Biochemist: The target is the putative B3 domain-containing protein At3g28853, from Brassicaceae. The site mixes greasy side chains with acidic and polar ones, so how can a minibinder cover the former without stranding the latter away from water?

The target sequence is: MADNIDLELSLQTNHSMIINKRLTQSDVDYNNRLHLPKREFEQFILPEMEWELVMNLRNSVEVIVKDVNGNEYHVTLVKYQNGHYYFMGKWMDIVRAKGYKRDDEISLLWDKSNEVFYII

The starting binder, 69 residues long, is: MSTERRVKRLRRRIIVVKALAKIEANEALRRGGGGEEEAARIRRVAARNVARLRRRLARAERRLRREQQ

The predicted pose of the binder on its target:
């Protein structure tokens, strides 16, 4: 029995499943990168992305991240040579705007229709 | 999954449902042309989901208190 059934919201099929992450020190310091959980990203987000976007991840791709208030941020999404996925580029703009600290929890989802992430 | 972890998961889920509803309602309002009715529908659906989650959270919180006695 799934406790998180928001069945009527899930009927809007334009959103991926949500990835949750507890931020590490490296996600919020001056490394300027968010380490995305590899298994969840590959399982829940990547299949909802257009093939051309996916093919370019090794070369990095600019993506839009929106928050709940409609603010837009631009970050770089990359698959690094170690096989892991990161937001880079201007990730620290989001950290500063939100005041993220180590151990804060965030959620990410992909909106396939508009090709944007939402950060919650 | 421990009862403590279930309580934390339910609390986080409520936050996420509210946030997603706000995102979708704001997008509906920006579109116009009936957007207010759509936003109201989104908010009503979210309120029902939150109420359901809060009932589950209350049960989990009661169980956690019993386990700590």
């Amino acid at each position: 029995m799934a406790d998180n059934i928001d069945l009527e919201l899930s009927l809007q099929t334009n959103h991926s499943m949500i990835i949750n992450k507890r931020l590490t020190q490296s996600d919020v310091d001056y490394n300027n990168r968010l380490h995305l959980p590899k298994r969840e990203f590959e399982q829940f987000i990547l299949p909802e992305m257009e093939w051309e976007l996916v093919m370019n991840l090794r070369n990095s791709v600019e993506v839009i991240v929106k928050d709940v208030n409609g603010n837009e941020y631009h970050v770089t999404l990359v698959k690094y040579q170690n096989g892991h996925y990161y937001f880079m580029g201007k990730w620290m703009d989001i950290v500063r705007a939100k005041g993220y600290k180590r151990d804060d929890e965030i959620s990410l989802l992909w909106d396939k229709s508009n090709e944007v992430f939402y950060i919650i | 999954m421990s009862t403590e972890r279930r309580v934390k998961r339910l609390r986080r889920r409520i936050i996420v449902v509210k946030a997603l509803a706000k995102i979708e309602a704001n997008e509906a309002l920006r579109r116009g042309g009936g957007g207010e009715e759509e936003a109201a529908r989104i908010r009503r659906v979210a309120a029902r989901n939150v109420a359901r989650l809060r009932r589950r959270l209350a049960r989990a919180e009661r169980r956690l208190r019993r386990e700590q006695q």

Structural biologist: All the structures and binding outcomes here are computed, not measured.

Biochemist: The first round changes binder I to Y at position 23, in helix 1. What happens?

Structural biologist: I23 rests against target V68 and Y118. The mutant is predicted to bind worse, so the start remains the parent sequence. No reliable pose emerges; perhaps tyrosine is too bulky here.

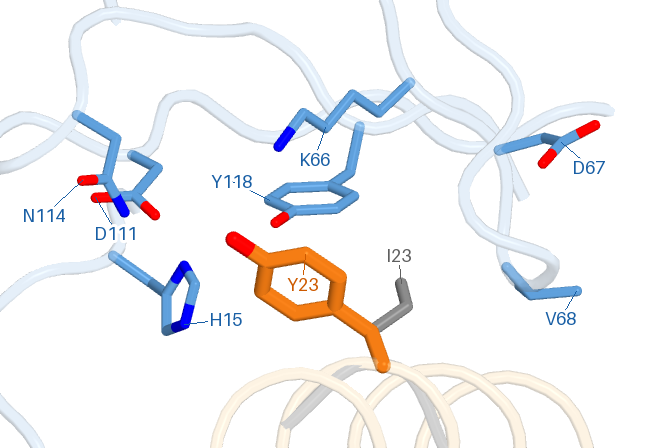
I to Y at position 23, overlaid on the earlier pose, with the old side chain gray, the new orange, and target residues including V68 and Y118 blue. Only one of the repeated predictions is pictured each time, with dashes for its possible hydrogen bonds; the description keeps to bonds found in a majority of the models.

Biochemist: What about I to F at position 23, with K to Y at position 22?

Structural biologist: Beside I23, K22 hydrogen-bonds to target N69. The pair scores below the parent sequence and cannot be placed confidently. An aromatic ring may again fit poorly at 23, but either mutation could be responsible.

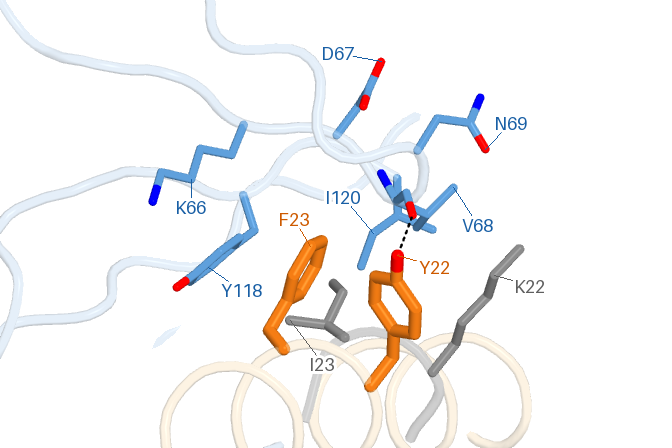
I to F at position 23 and K to Y at position 22, with target V68, N69 and Y118.

Biochemist: And V to W at position 45, in helix 2?

Structural biologist: V45 has no lasting target contact. This mutation is predicted to improve binding and is carried forward. The pose shifts and W45 meets target L11, so the large indole probably reaches nonpolar surface that valine cannot.

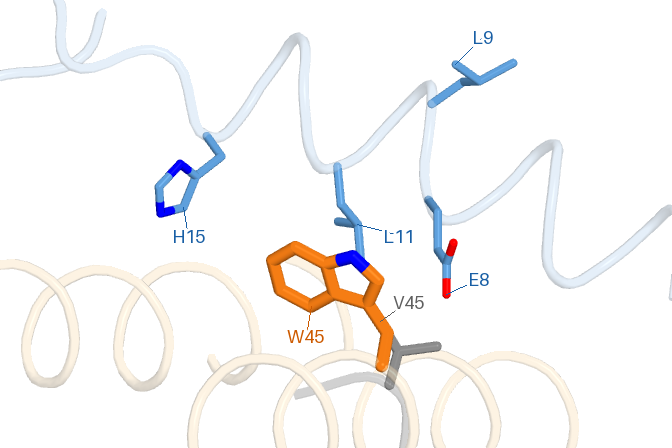
V to W at position 45, with target E8, L9 and L11.

Biochemist: Next come R to M at position 9 and L to Y at position 20, both in helix 1.

Structural biologist: R9 has no steady partner, while L20 lies against target H15. The variant is less likely to bind, by the model, and is dropped. Its pose is uncertain, so contacts offer no explanation.

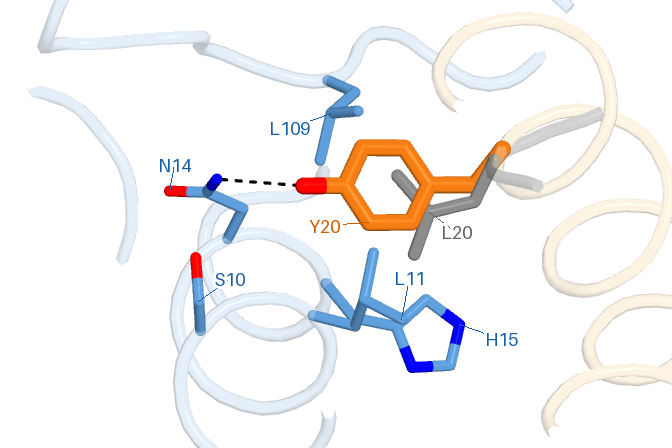
L to Y at position 20, with target L11, H15 and L109.

Biochemist: How does L to P at position 20 fare?

Structural biologist: This replaces the same leucine against target H15, and is predicted to be damaging. There is no dependable pose. Proline lacks a backbone NH and plausibly disrupts helix 1.

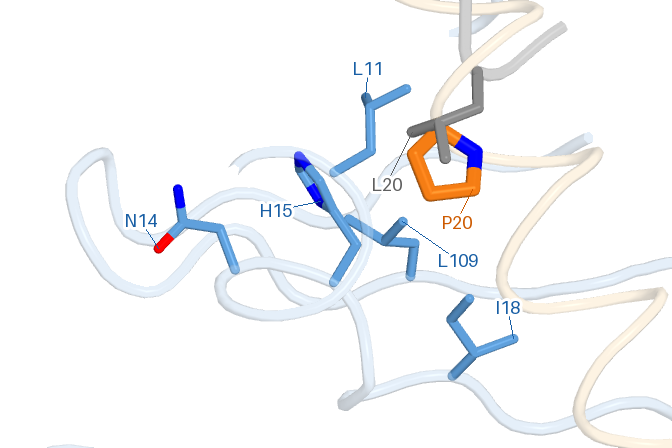
L to P at position 20, with target H15, I18 and L109.

Biochemist: Suppose R to M at position 9 and L to Y at position 20 come with E to Q at position 24?

Structural biologist: Of the old residues, only L20 keeps a steady contact, with target H15. This combination is predicted to bind better and becomes the parent sequence. In a shifted pose, Y20 nestles among target L7, E8, L11 and L109 and hydrogen-bonds to the backbone of N4. Q24 hydrogen-bonds to target N4 and Y118, while M9 has no stable contact.

Only Q24 separates this from the earlier double mutant, so it makes the difference in this background. A neutral amide can donate hydrogen bonds and may suit the surroundings of target D111 better than a carboxylate.

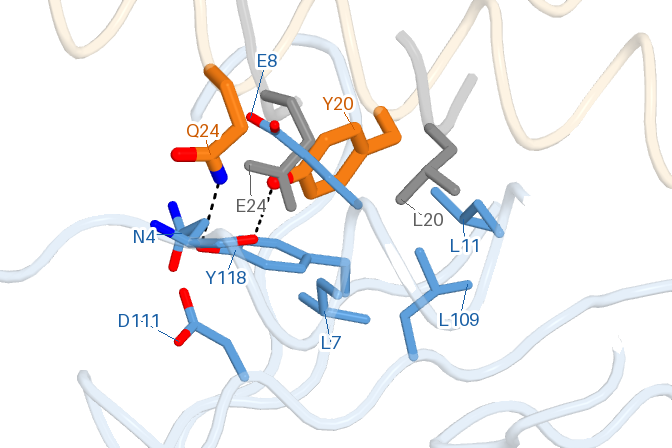
L to Y at position 20 and E to Q at position 24, with target N4, L11, L109 and Y118.

Biochemist: Staying in helix 1, what of A to G at position 19 and N to D at position 26?

Structural biologist: A19 sits against target I120, and N26 grazes V68. The pair is predicted to be advantageous, and both are kept. G19 only brushes target V68 and I120, D26 still grazes V68, and binder K22 gains a hydrogen bond to the V68 backbone. Losing the methyl might let the helix settle differently, though neither mutation is tested alone.

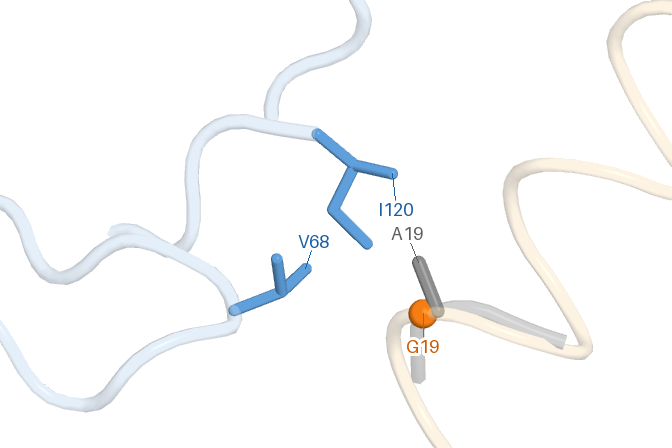
A to G at position 19, with target V68 and I120.

Biochemist: Now take Y to L at position 20, G to E at position 33 and W to V at position 45.

Structural biologist: Y20 covers target L7, E8, L11 and L109, W45 touches E8 and L11, and G33, in a binder loop, has no regular partner. The variant scores below the parent sequence. The binder shifts, L20 merely skims target L109 and I120, and neither E33 nor V45 engages. Lost aromatic packing is the likely cause.

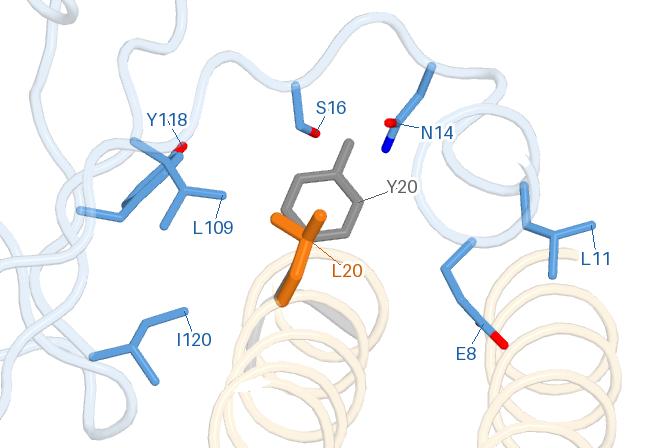
Y to L at position 20, with target L11, L109 and I120.

Biochemist: What about M to D at position 9 with D to K at position 26?

Structural biologist: M9 and D26 lightly touch target N14 and V68, respectively. The mutations are predicted to be tolerated, with binding about unchanged, and the parent sequence stays. D9 has no steady contact, K26 hydrogen-bonds to the backbone of target N69, and binder K22 switches from V68 to N69. Both mutated positions seem peripheral.

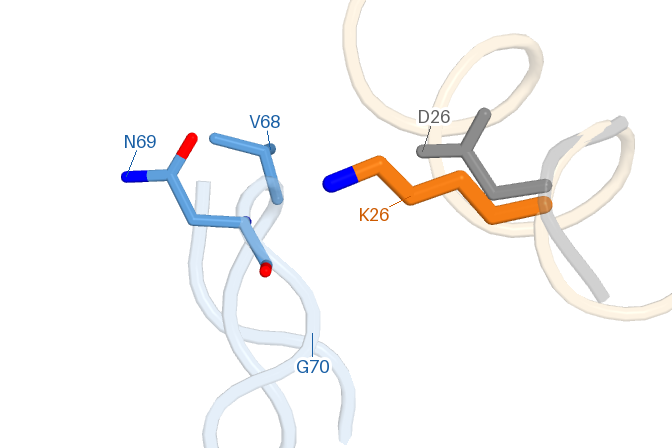
D to K at position 26, with target V68, N69 and G70.

Biochemist: And R to E at position 13 with I to W at position 23?

Structural biologist: R13, in helix 1, hydrogen-bonds to the backbone of target T13, and I23 fits among target D67, V68, Y118 and I120. The variant is predicted to bind far worse, with no trustworthy pose. Crowding at 23 would fit all the aromatics tried there, but the charge reversal may also contribute.

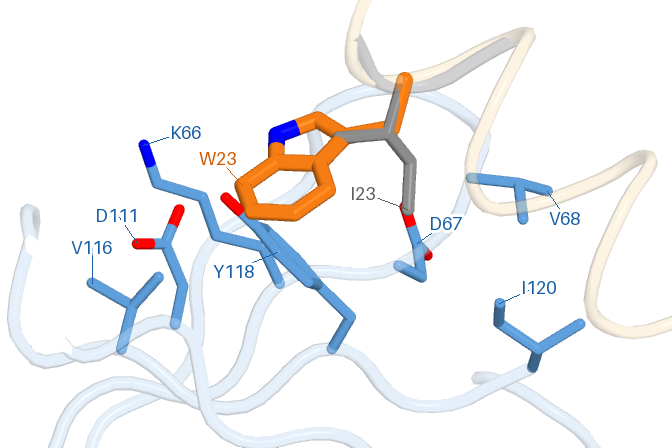
I to W at position 23, overlaid on the earlier pose, with target V68, Y118 and I120.

Biochemist: This round has Y to E at position 20 and E to R at position 38.

Structural biologist: Y20 lies on the leucine-rich patch around target L109, and E38, in helix 2, touches target M1. The pair is predicted to impair binding severely, and its placement is unresolved. A carboxylate among leucines would probably be costly, although R38 cannot be cleared of blame.

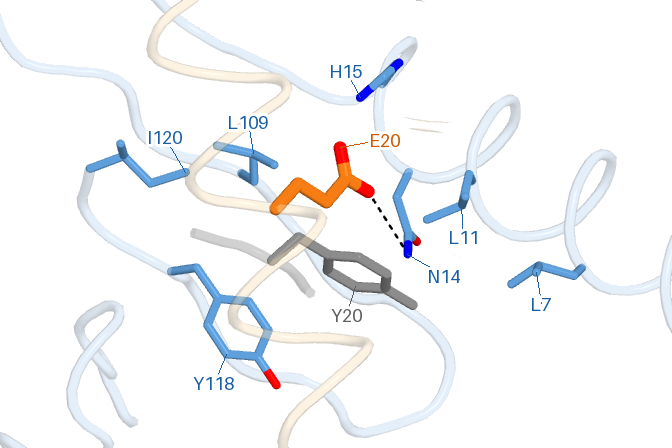
Y to E at position 20, with target L7, L11 and L109.

Biochemist: What follows from R to L at position 12, G to D at position 19 and W to L at position 45?

Structural biologist: R12, in helix 1, lies along target N20, E105 and I106, hydrogen-bonding to S107 and the backbones of E105 and I120. G19 brushes target V68 and I120, and W45 touches E8 and L11. This variant is far less likely to bind, by the model, and has no reliable pose. Leucine cannot replace arginine's hydrogen bonds, and aspartate may bury a charge, but their effects are not separated.

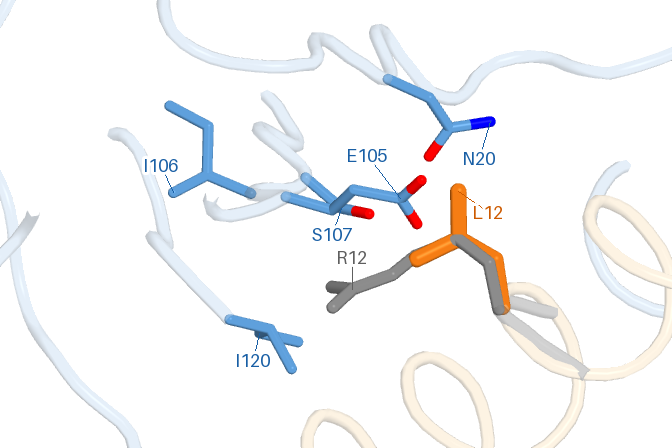
R to L at position 12, overlaid on the earlier pose, with target E105, S107 and I120.

Biochemist: How about L to A at position 10, in helix 1, with K to E at position 22?

Structural biologist: L10 has no persistent target contact, while K22 hydrogen-bonds to the backbone of target V68. The result scores far below the parent sequence. Neither new residue engages the target. Glutamate cannot donate that hydrogen bond, and alanine might weaken the binder's own packing.

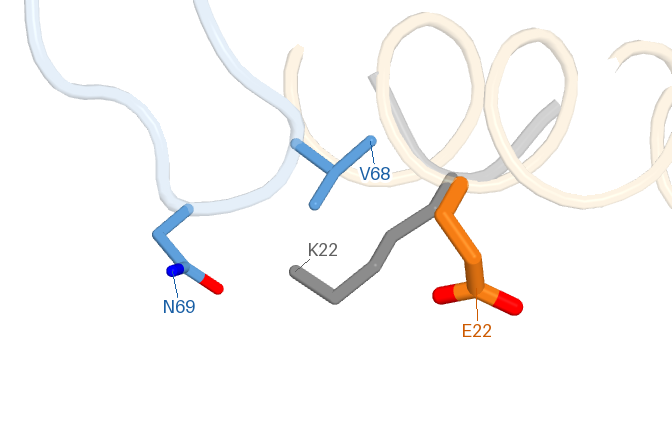
K to E at position 22, with target V68 and N69.

Biochemist: And K to G at position 22 alone?

Structural biologist: Replacing the lysine that reaches target V68 is predicted to impair binding. G22 makes no lasting contact. That suggests the hydrogen bond matters, though glycine may also loosen the helix.

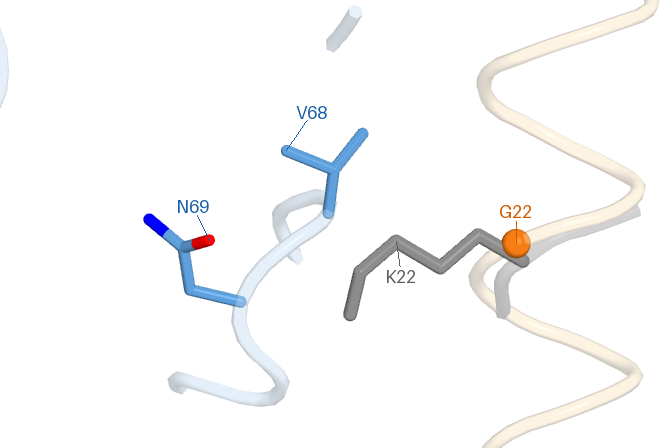
K to G at position 22, with target V68 and N69.

Biochemist: What about R to Q at position 6 and N to E at position 49?

Structural biologist: R6, in helix 1, has no steady partner, and N49, in helix 2, touches target Q12. The variant scores above the parent sequence and replaces it. Neither new residue holds a target contact, so contacts do not explain the gain. Less repulsion within this arginine-rich binder is one possibility.

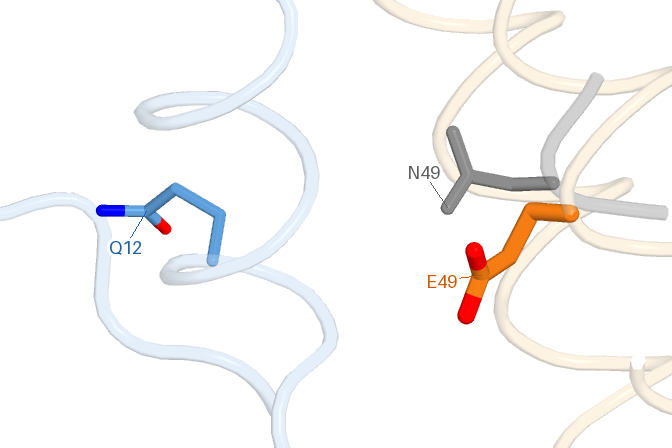
N to E at position 49, with target Q12.

Biochemist: Consider R to I at position 13, E to Y at position 27 and W to L at position 45.

Structural biologist: R13 now rests on target H15, and E27, in helix 1, skims K66 and Y118. W45 covers target D6, L9 and S10, hydrogen-bonding to S10. The variant is predicted to bind worse and is not kept. In a shifted pose, I13 retains target H15, Y27 hydrogen-bonds to K66 and Y118, and L45 meets N4, L7 and E8. However, binder I23 loses target D67 and I120, and Q24 loses its bond to Y118. Those losses may outweigh the new contacts.

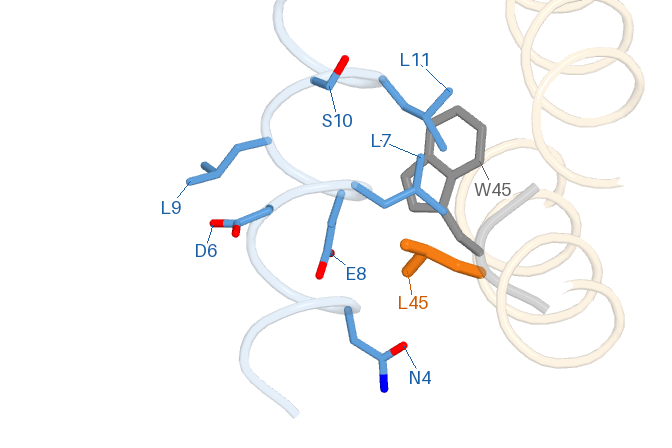
W to L at position 45, with target N4, D6, L7, E8, L9 and S10.

Biochemist: Which design comes out best overall?

Structural biologist: The one carrying Q6, M9, G19, Y20, Q24, D26, W45 and E49. It is predicted to bind far better than the start, with a confidently modelled interface.

Its sequence is: MSTERQVKMLRRRIIVVKGYAKIQADEALRRGGGGEEEAARIRRWAAREVARLRRRLARAERRLRREQQ

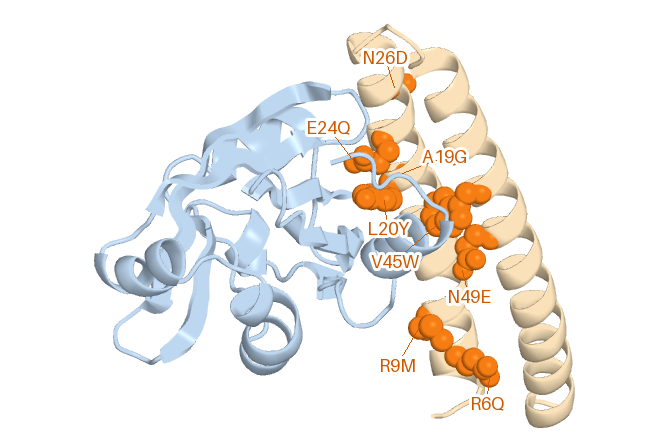
The final complex, with the target pale blue, the binder pale orange, and side chains that differ from the start as orange spheres.

Biochemist: So what does this target want from a binder?

Structural biologist: The predictions favor a nonpolar core on helix 1: V16 against target T13 and L109, tyrosine at 20 against L9, Q12, T13, L109 and Y118, and a branched aliphatic at 23 among D67, V68, Y118 and I120. Around it they favor hydrogen-bond donors: R12 to target S107 and the I120 backbone, K22 to the V68 backbone, and Q24 to Y118. On helix 2, they favor tryptophan at 45 against the target's N-terminal helix, where binder R48 also forms a salt bridge with target D6.

They argue against aromatics at 23, proline at 20, losing the lysine at 22, and tyrosine at 20 while 24 is still glutamate. Acids at 13, 19 or 20, leucine at 12 and smaller residues at 45 also look unfavorable, though that evidence comes largely from combined mutations.